Student: A loop phenylalanine on the target sits among several of the binder's hydrophobic side chains. The target is an Aspergillus luciferase domain-containing protein, and the design is a 75-residue minibinder.

Target: MWYIQTLVTSFYALADRNPDIIKCAKSELELHADAIFLATESLINRNEKTRQLKGECVHIHRLKDYSLHMVLSPVDFFDAGWGQRHGFSGVKIPRPLTGGRQIDLPSEYLLIYAPRTKEEVTLVMGLISASLRYLTGAEVQ

Starting binder: MEFTEEQKMMLIEIIAKHQPNGKQIVEAVKSGVDLSKIKVSAERYAKYGFKGIVTLEEALERIQDELEDLLLIFN

Predicted structure:
């Protein structure tokens, strides 16, 4: 229970410590996830994956099970051992499911399981840092 | 969000594409087998001892949630 609060606190604190690289945004709807976005259009436009995701790098399903979605390199995902592919990674989503919109996801778009311990919170925060390094080349503090 | 039965079948077909027994899964669903009794593999690295076997009902719920998130993000 308290480790989930630590995850959420650490998530926001990461953005606060790195304002030149990232920012948090909340949806006005409670069903939306809390997300970390790249701070500038310049950063978003460096990488096709971040352009596809409109600057979003990672989000937490805070209103559900605290699992996360993020992009990781294949090496970082293999080393992490804590997640699975997003159900639509590398899939052309049928239009009846999207209301006719075309949605393109990077093939490395992953579900990361909710941490269950303090040590797993540390692991997830390390994965978020690895994601940001993969997407931008920047190290976060 | 409520998905129609046709939409749920499309999602089940997507899940099945990533299963070695995907045709059998689709046929079981079309034959009326309870989704809670159909086992599917969630791809996961087993470093922490999880096997990644879930029911199709659980997999369907997760992929529905994932689609809802995408629709919110890409609006």
């Amino acid at each position: 229970m308290w480790y989930i609060q630590t995850l959420v606190t650490s998530f926001y604190a990461l953005a606060d410590r790195n304002p030149d690289i990232i920012k948090c945004a909340k949806s006005e709807l409670e069903l939306h996830a809390d997300a970390i976005f790249l701070a500038t259009e310049s950063l978003i436009n460096r990488n096709e994956k971040t352009r596809q995701l409109k600057g979003e790098c990672v989000h937490i399903h805070r209103l559900k099970d605290y699992s996360l979605h993020m992009v990781l390199s294949p090496v970082d995902f293999f080393d992490a051992g804590w997640g699975q592919r997003h159900g639509f990674s590398g899939v052309k989503i049928p239009r009846p499911l999207t209301g006719g919109r075309q949605i393109d996801l990077p093939s490395e778009y992953l579900l990361i399981y909710a941490p269950r311990t303090k040590e797993e919170v540390t692991l997830v925060m390390g994965l978020i840092s690895a994601s940001l390094r993969y997407l931008t080349g920047a190290e976060v503090q | 969000m409520e998905f129609t039965e046709e939409q749920k079948m499309m999602l089940i077909e997507i899940i099945a594409k990533h299963q070695p027994n995907g045709k059998q899964i689709v046929e079981a669903v079309k034959s009326g087998v309870d989704l809670s009794k159909i086992k599917v593999s969630a791809e996961r690295y087993a470093k922490y001892g999880f096997k990644g076997i879930v029911t199709l009902e659980e997999a369907l719920e997760r992929i529905q949630d994932e689609l809802e998130d995408l629709l919110l993000i890409f609006n």

Tutor: That is target F88, which meets binder L11 and I14 on helix 1 and I63, L67 and L70 on helix 3. However believable, all structures and binding effects here are computed, not measured.

Student: With this design as the baseline, does I53E compromise binding?

Tutor: No, predicted binding improves greatly, and I53E joins the baseline. Neither side chain at this strand position steadily touches the target, so direct contacts don't explain the gain. The binder shifts, and its R44 leaves target Y113 for Q84 and R85.

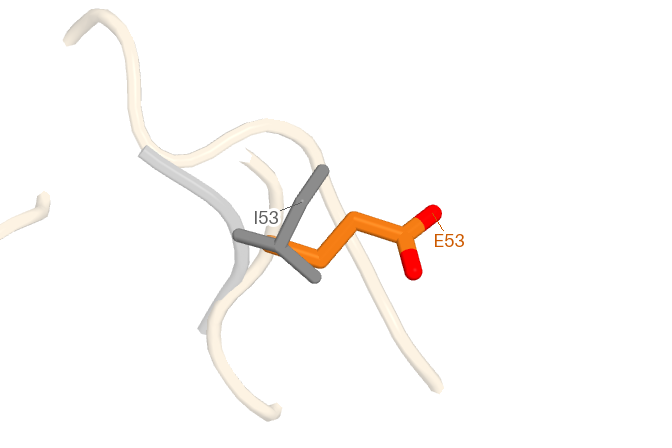
I53E, with the old side chain gray and the new orange; target residues, blue in close-ups, are too distant to appear. The close-ups each come from a single predicted structure, whose polar contacts are dashed; only those that persist from model to model count as bonds in the text.

Student: If E43D+Q64E were the only difference from the baseline, would binding remain the same?

Tutor: No, it is predicted to fall sharply, with no reliable bound arrangement. Binder loop residue E43 forms a salt bridge with target R85, while binder Q64 has no steady partner. The shorter aspartate may not reach, but either edit could be responsible.

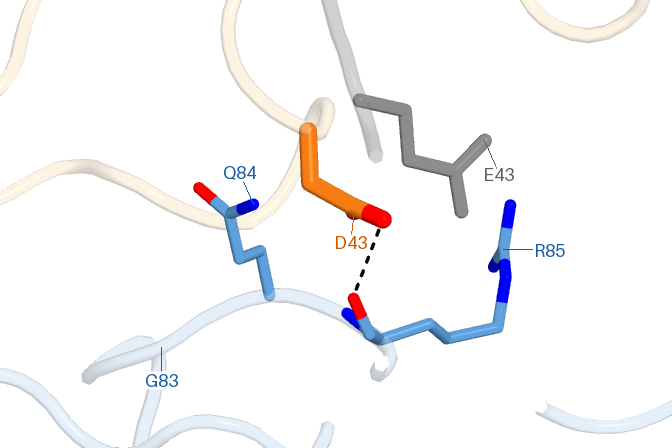
E43D beside target G83, Q84 and R85.

Student: M10E+F74L would impair recognition of the target. True?

Tutor: Not true; predicted recognition stays about level, and the baseline stands. Binder M10 rests against target P96 and L97, while glutamate keeps only L97. Leucine at 74 gives up target R101 and I103, suggesting those contacts are dispensable.

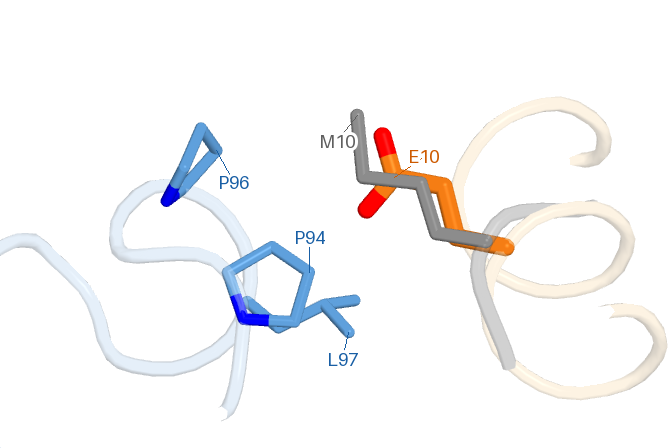
M10E near target P94, P96 and L97.

Student: How does A46G+Y48H affect recognition?

Tutor: It suffers in the prediction. In the baseline's loop, A46 makes a backbone hydrogen bond to target Q84, and Y48 lies against target Y113. The binder shifts, and both replacements merely graze the region around target G81. A looser backbone or smaller ring could be responsible.

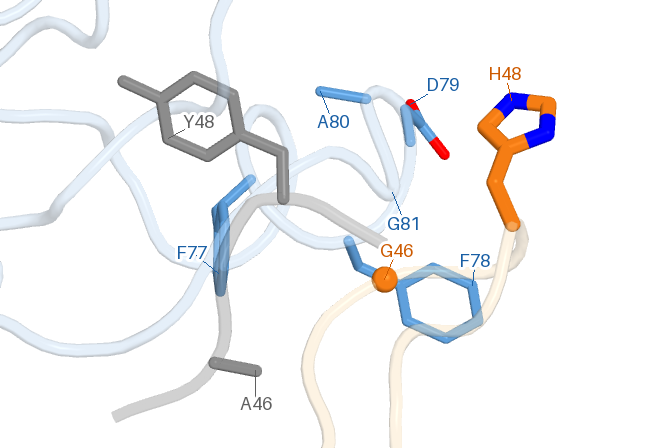
A46G+Y48H with target F77 through G81.

Student: Is E66D likely to make the binder stickier?

Tutor: No, it is predicted to be less sticky. On helix 3, both acids touch target H86 and F88 and hydrogen-bond to the G87 backbone, although binder R44 loses its contact with G87. The contacts explain little; perhaps the shorter side chain strains to keep them.

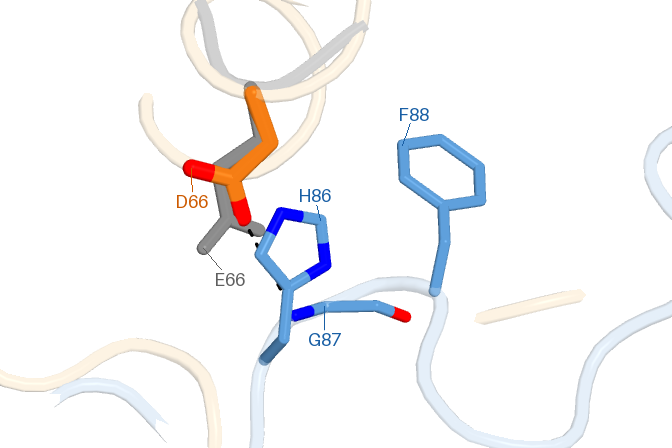
E66D against target H86, G87 and F88.

Student: Does I14M+E43Q compromise binding?

Tutor: Yes, severely in the prediction, which finds no dependable complex. Binder I14 nestles against target F88, V91 and P94, where flexible methionine may fit less well. Glutamine at 43 removes the charge that pairs with target R85. This round cannot separate the two.

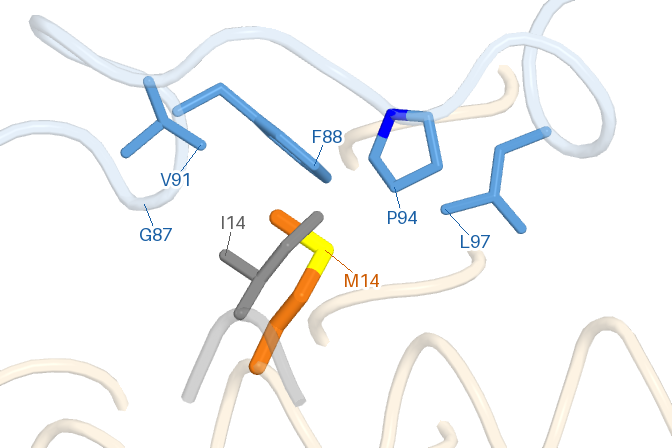
I14M among target F88, V91, P94 and L97.

Student: With only Y48L+L67Y changed, would binding stay the same?

Tutor: No, modelled binding drops steeply, and the binder's placement becomes uncertain. Position 48 loses the ring that meets target Y113. Binder L67 sits against target F88 and L97, where tyrosine may be too bulky or polar.

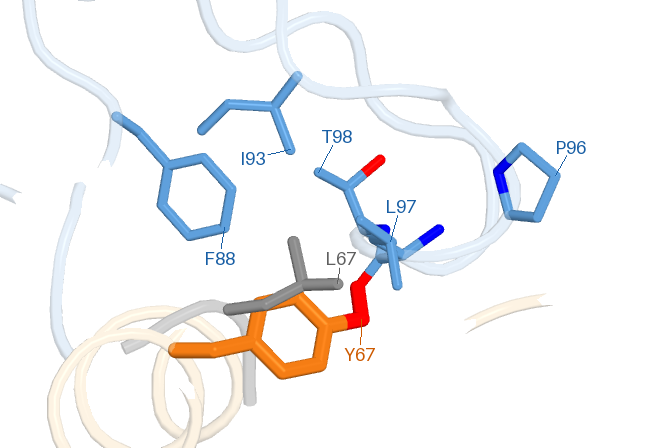
L67Y among target F88, I93, L97 and T98.

Student: E43D+I63L would impair recognition. True?

Tutor: True, predicted recognition is impaired. The binder shifts, and its residue 43 trades the salt bridge with target R85 for a hydrogen bond to Y113. Leucine at 63 keeps isoleucine's partners, target G87 and F88. Since aspartate permits a modelled complex here, Q64E may have contributed to the earlier collapse.

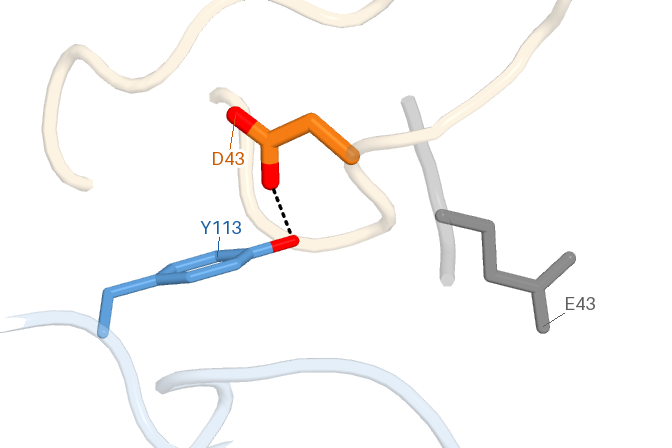
E43D beside target Y113.

Student: I wonder what I63V+L70I does to recognition.

Tutor: It is expected to suffer. On helix 3, the smaller valine keeps target F88 but loses G87, while residue 70 still touches target I103. Both edits preserve hydrophobicity, so shape probably matters at one or both positions.

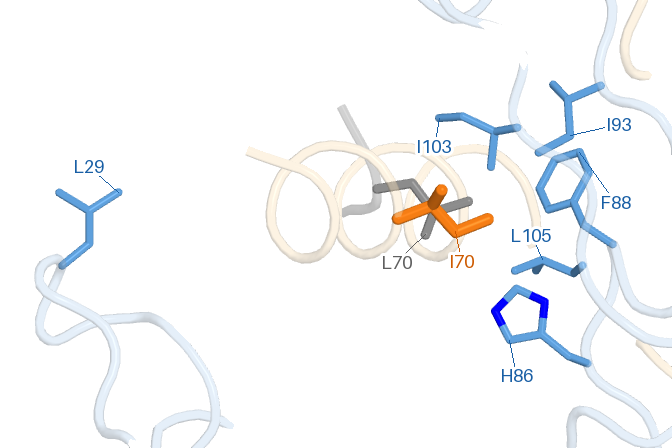
L70I near target H86, F88, I103 and L105.

Student: Is L70Y+I73M likely to make it stickier?

Tutor: No, far less sticky by prediction, with no convincing docking. In the baseline, L70 meets target I103, and I73 lies along target E28, L29 and E30. A bigger ring or a longer chain might crowd this end of helix 3.

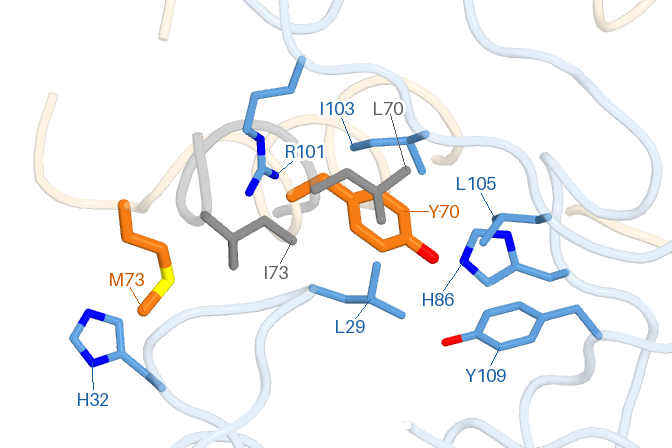
L70Y+I73M with target L29, H86, I103 and L105.

Student: Does R44T compromise binding?

Tutor: No, it roughly matches the baseline in predicted binding, and isn't kept. Binder R44 hydrogen-bonds to target Q84, H86 and S89, whereas threonine only brushes Q84 and R85. Removing a positive charge beside target R85 may offset the lost bonds.

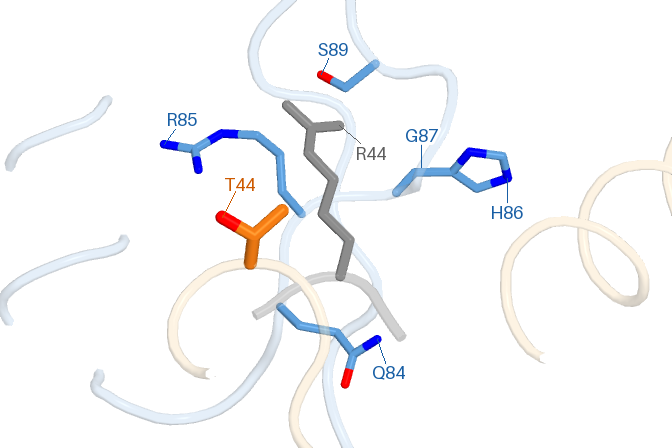
R44T alongside target Q84, R85, H86 and S89.

Student: If L72K were the only difference, would binding hold?

Tutor: No, computed binding decreases greatly, leaving no trustworthy complex. Binder L72, late in helix 3, leans on target L31. Charged lysine is probably a poor substitute in that hydrophobic pairing.

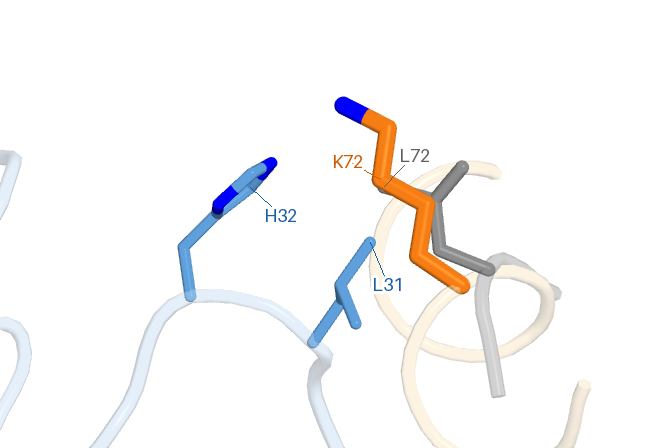
L72K near target L31 and H32.

Student: I14R+G49V would impair recognition. True?

Tutor: True, and heavily; the prediction settles on no clear placement. Arginine brings charge to the nonpolar patch of target F88, V91 and P94. Binder G49 only skims target Y113, but valine could restrict the loop's backbone, so both edits are suspects.

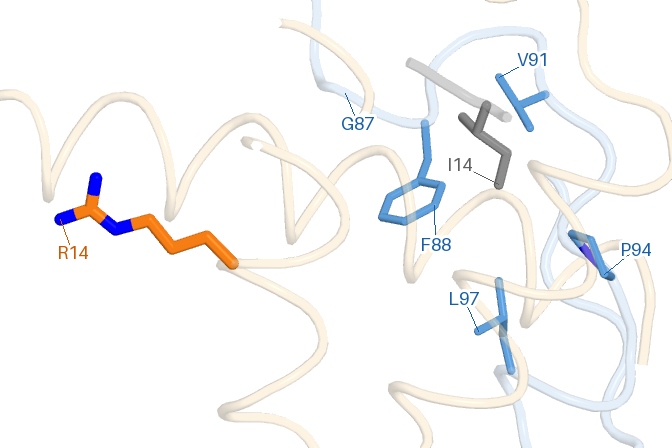
I14R facing target F88, V91 and P94.

Student: What is the effect of M10I+E66P on recognition?

Tutor: Predicted recognition suffers badly, with no credible docking. Proline cannot make glutamate's hydrogen bond to target G87 and may distort helix 3. That seems the likelier cause, though isoleucine at 10, beside target P96 and L97, isn't tested alone.

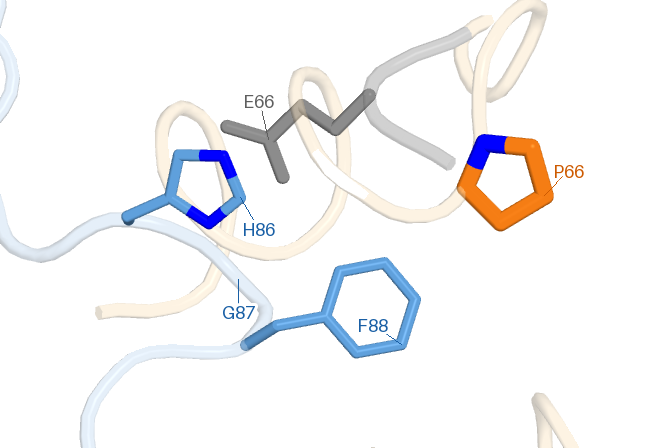
E66P next to target H86, G87 and F88.

Student: Is R44K+R62F likely to make the binder stickier?

Tutor: No, less sticky in the prediction. Lysine loses the loop arginine's hydrogen bonds, while residue 62 on helix 3 swaps a faint touch on target L111 for one on Q84. Threonine loses those bonds without evident cost, so the contacts leave this unexplained.

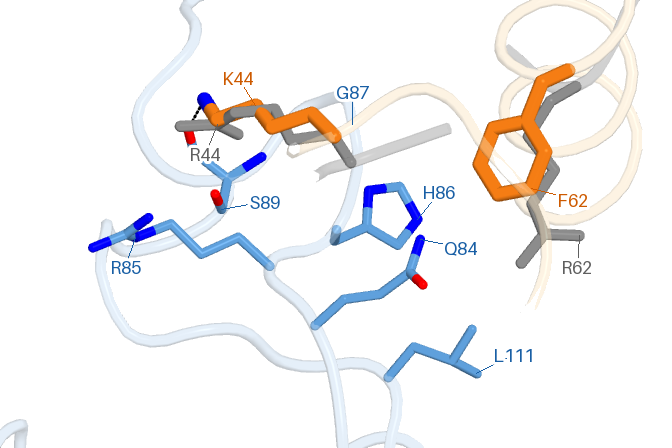
R44K+R62F with target Q84, R85, S89 and L111.

Student: Does R62S+L70K compromise binding?

Tutor: Yes, predicted binding is far weaker, and no reliable arrangement emerges. Binder R62 has little contact to lose. Lysine at 70 puts a charge where leucine meets target I103, a plausible cause that this round doesn't isolate.

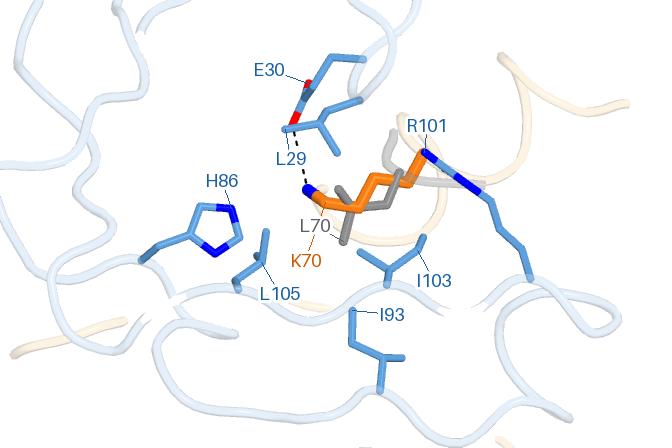
L70K among target L29, H86, I103 and L105.

Student: If F50K+R62W were the only difference, would binding remain the same?

Tutor: No, it is predicted to increase greatly, and both edits enter the baseline. Binder F50 has no steady contact, but lysine reaches from the loop to hydrogen-bond with the backbone of target G81. Tryptophan's broad ring settles on target L111, which arginine hardly reaches. Either or both may supply the gain.

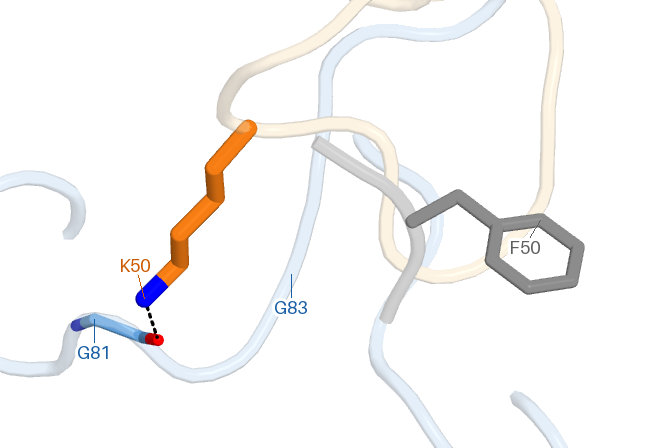
F50K beside target G81 and G83.

Student: E43W would impair recognition. True?

Tutor: True, predicted recognition is much poorer. Tryptophan forfeits the salt bridge with target R85 and scarcely contacts Q84. This single edit is the clearest sign that the charge pair matters.

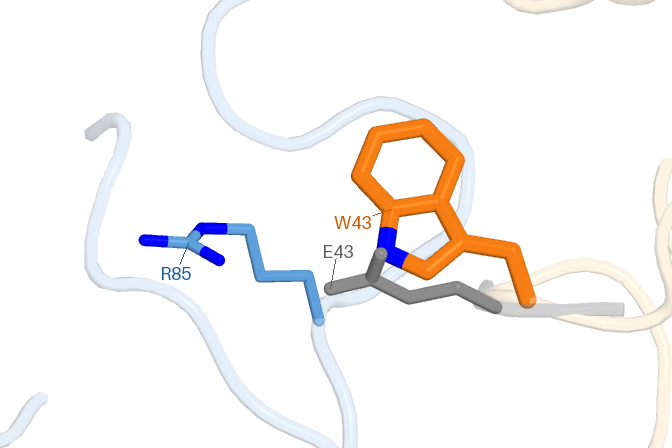
E43W beside target R85.

Student: Which design comes out best overall?

Tutor: The one carrying F50K+I53E+R62W, predicted to bind far better than the start: MEFTEEQKMMLIEIIAKHQPNGKQIVEAVKSGVDLSKIKVSAERYAKYGKKGEVTLEEALEWIQDELEDLLLIFN

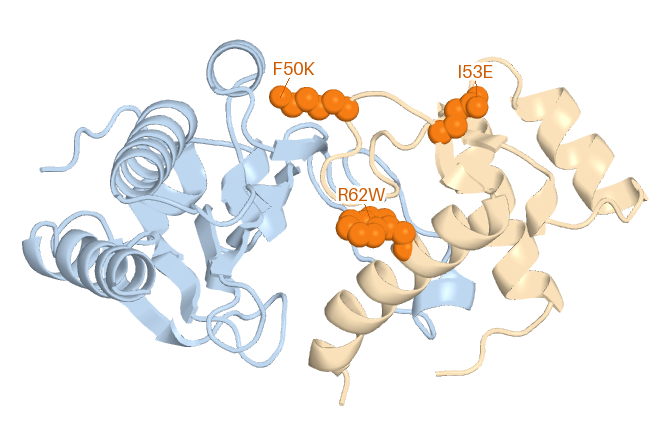
The final complex, with the target pale blue, the binder pale orange and the changed side chains as orange spheres.

Student: So what does this target want from a binder?

Tutor: The predictions favor aliphatic side chains at binder 11, 14, 63 and 67, covering the target patch from F88 to L97, and leucines at binder 70 and 72, facing target L105 and L31. Of those positions, only 72 is tested alone. They also favor glutamate at binder 43 for target R85, and at 66 for the backbone of target G87. Binder K50 and W62 help as a pair, and E53 seems to help indirectly, while 10, 44 and 74 tolerate some change.

They argue against shortening the glutamates at 43 and 66, losing the salt bridge, putting proline in helix 3, or adding charge or bulk at binder 14, 67, 70 and 72.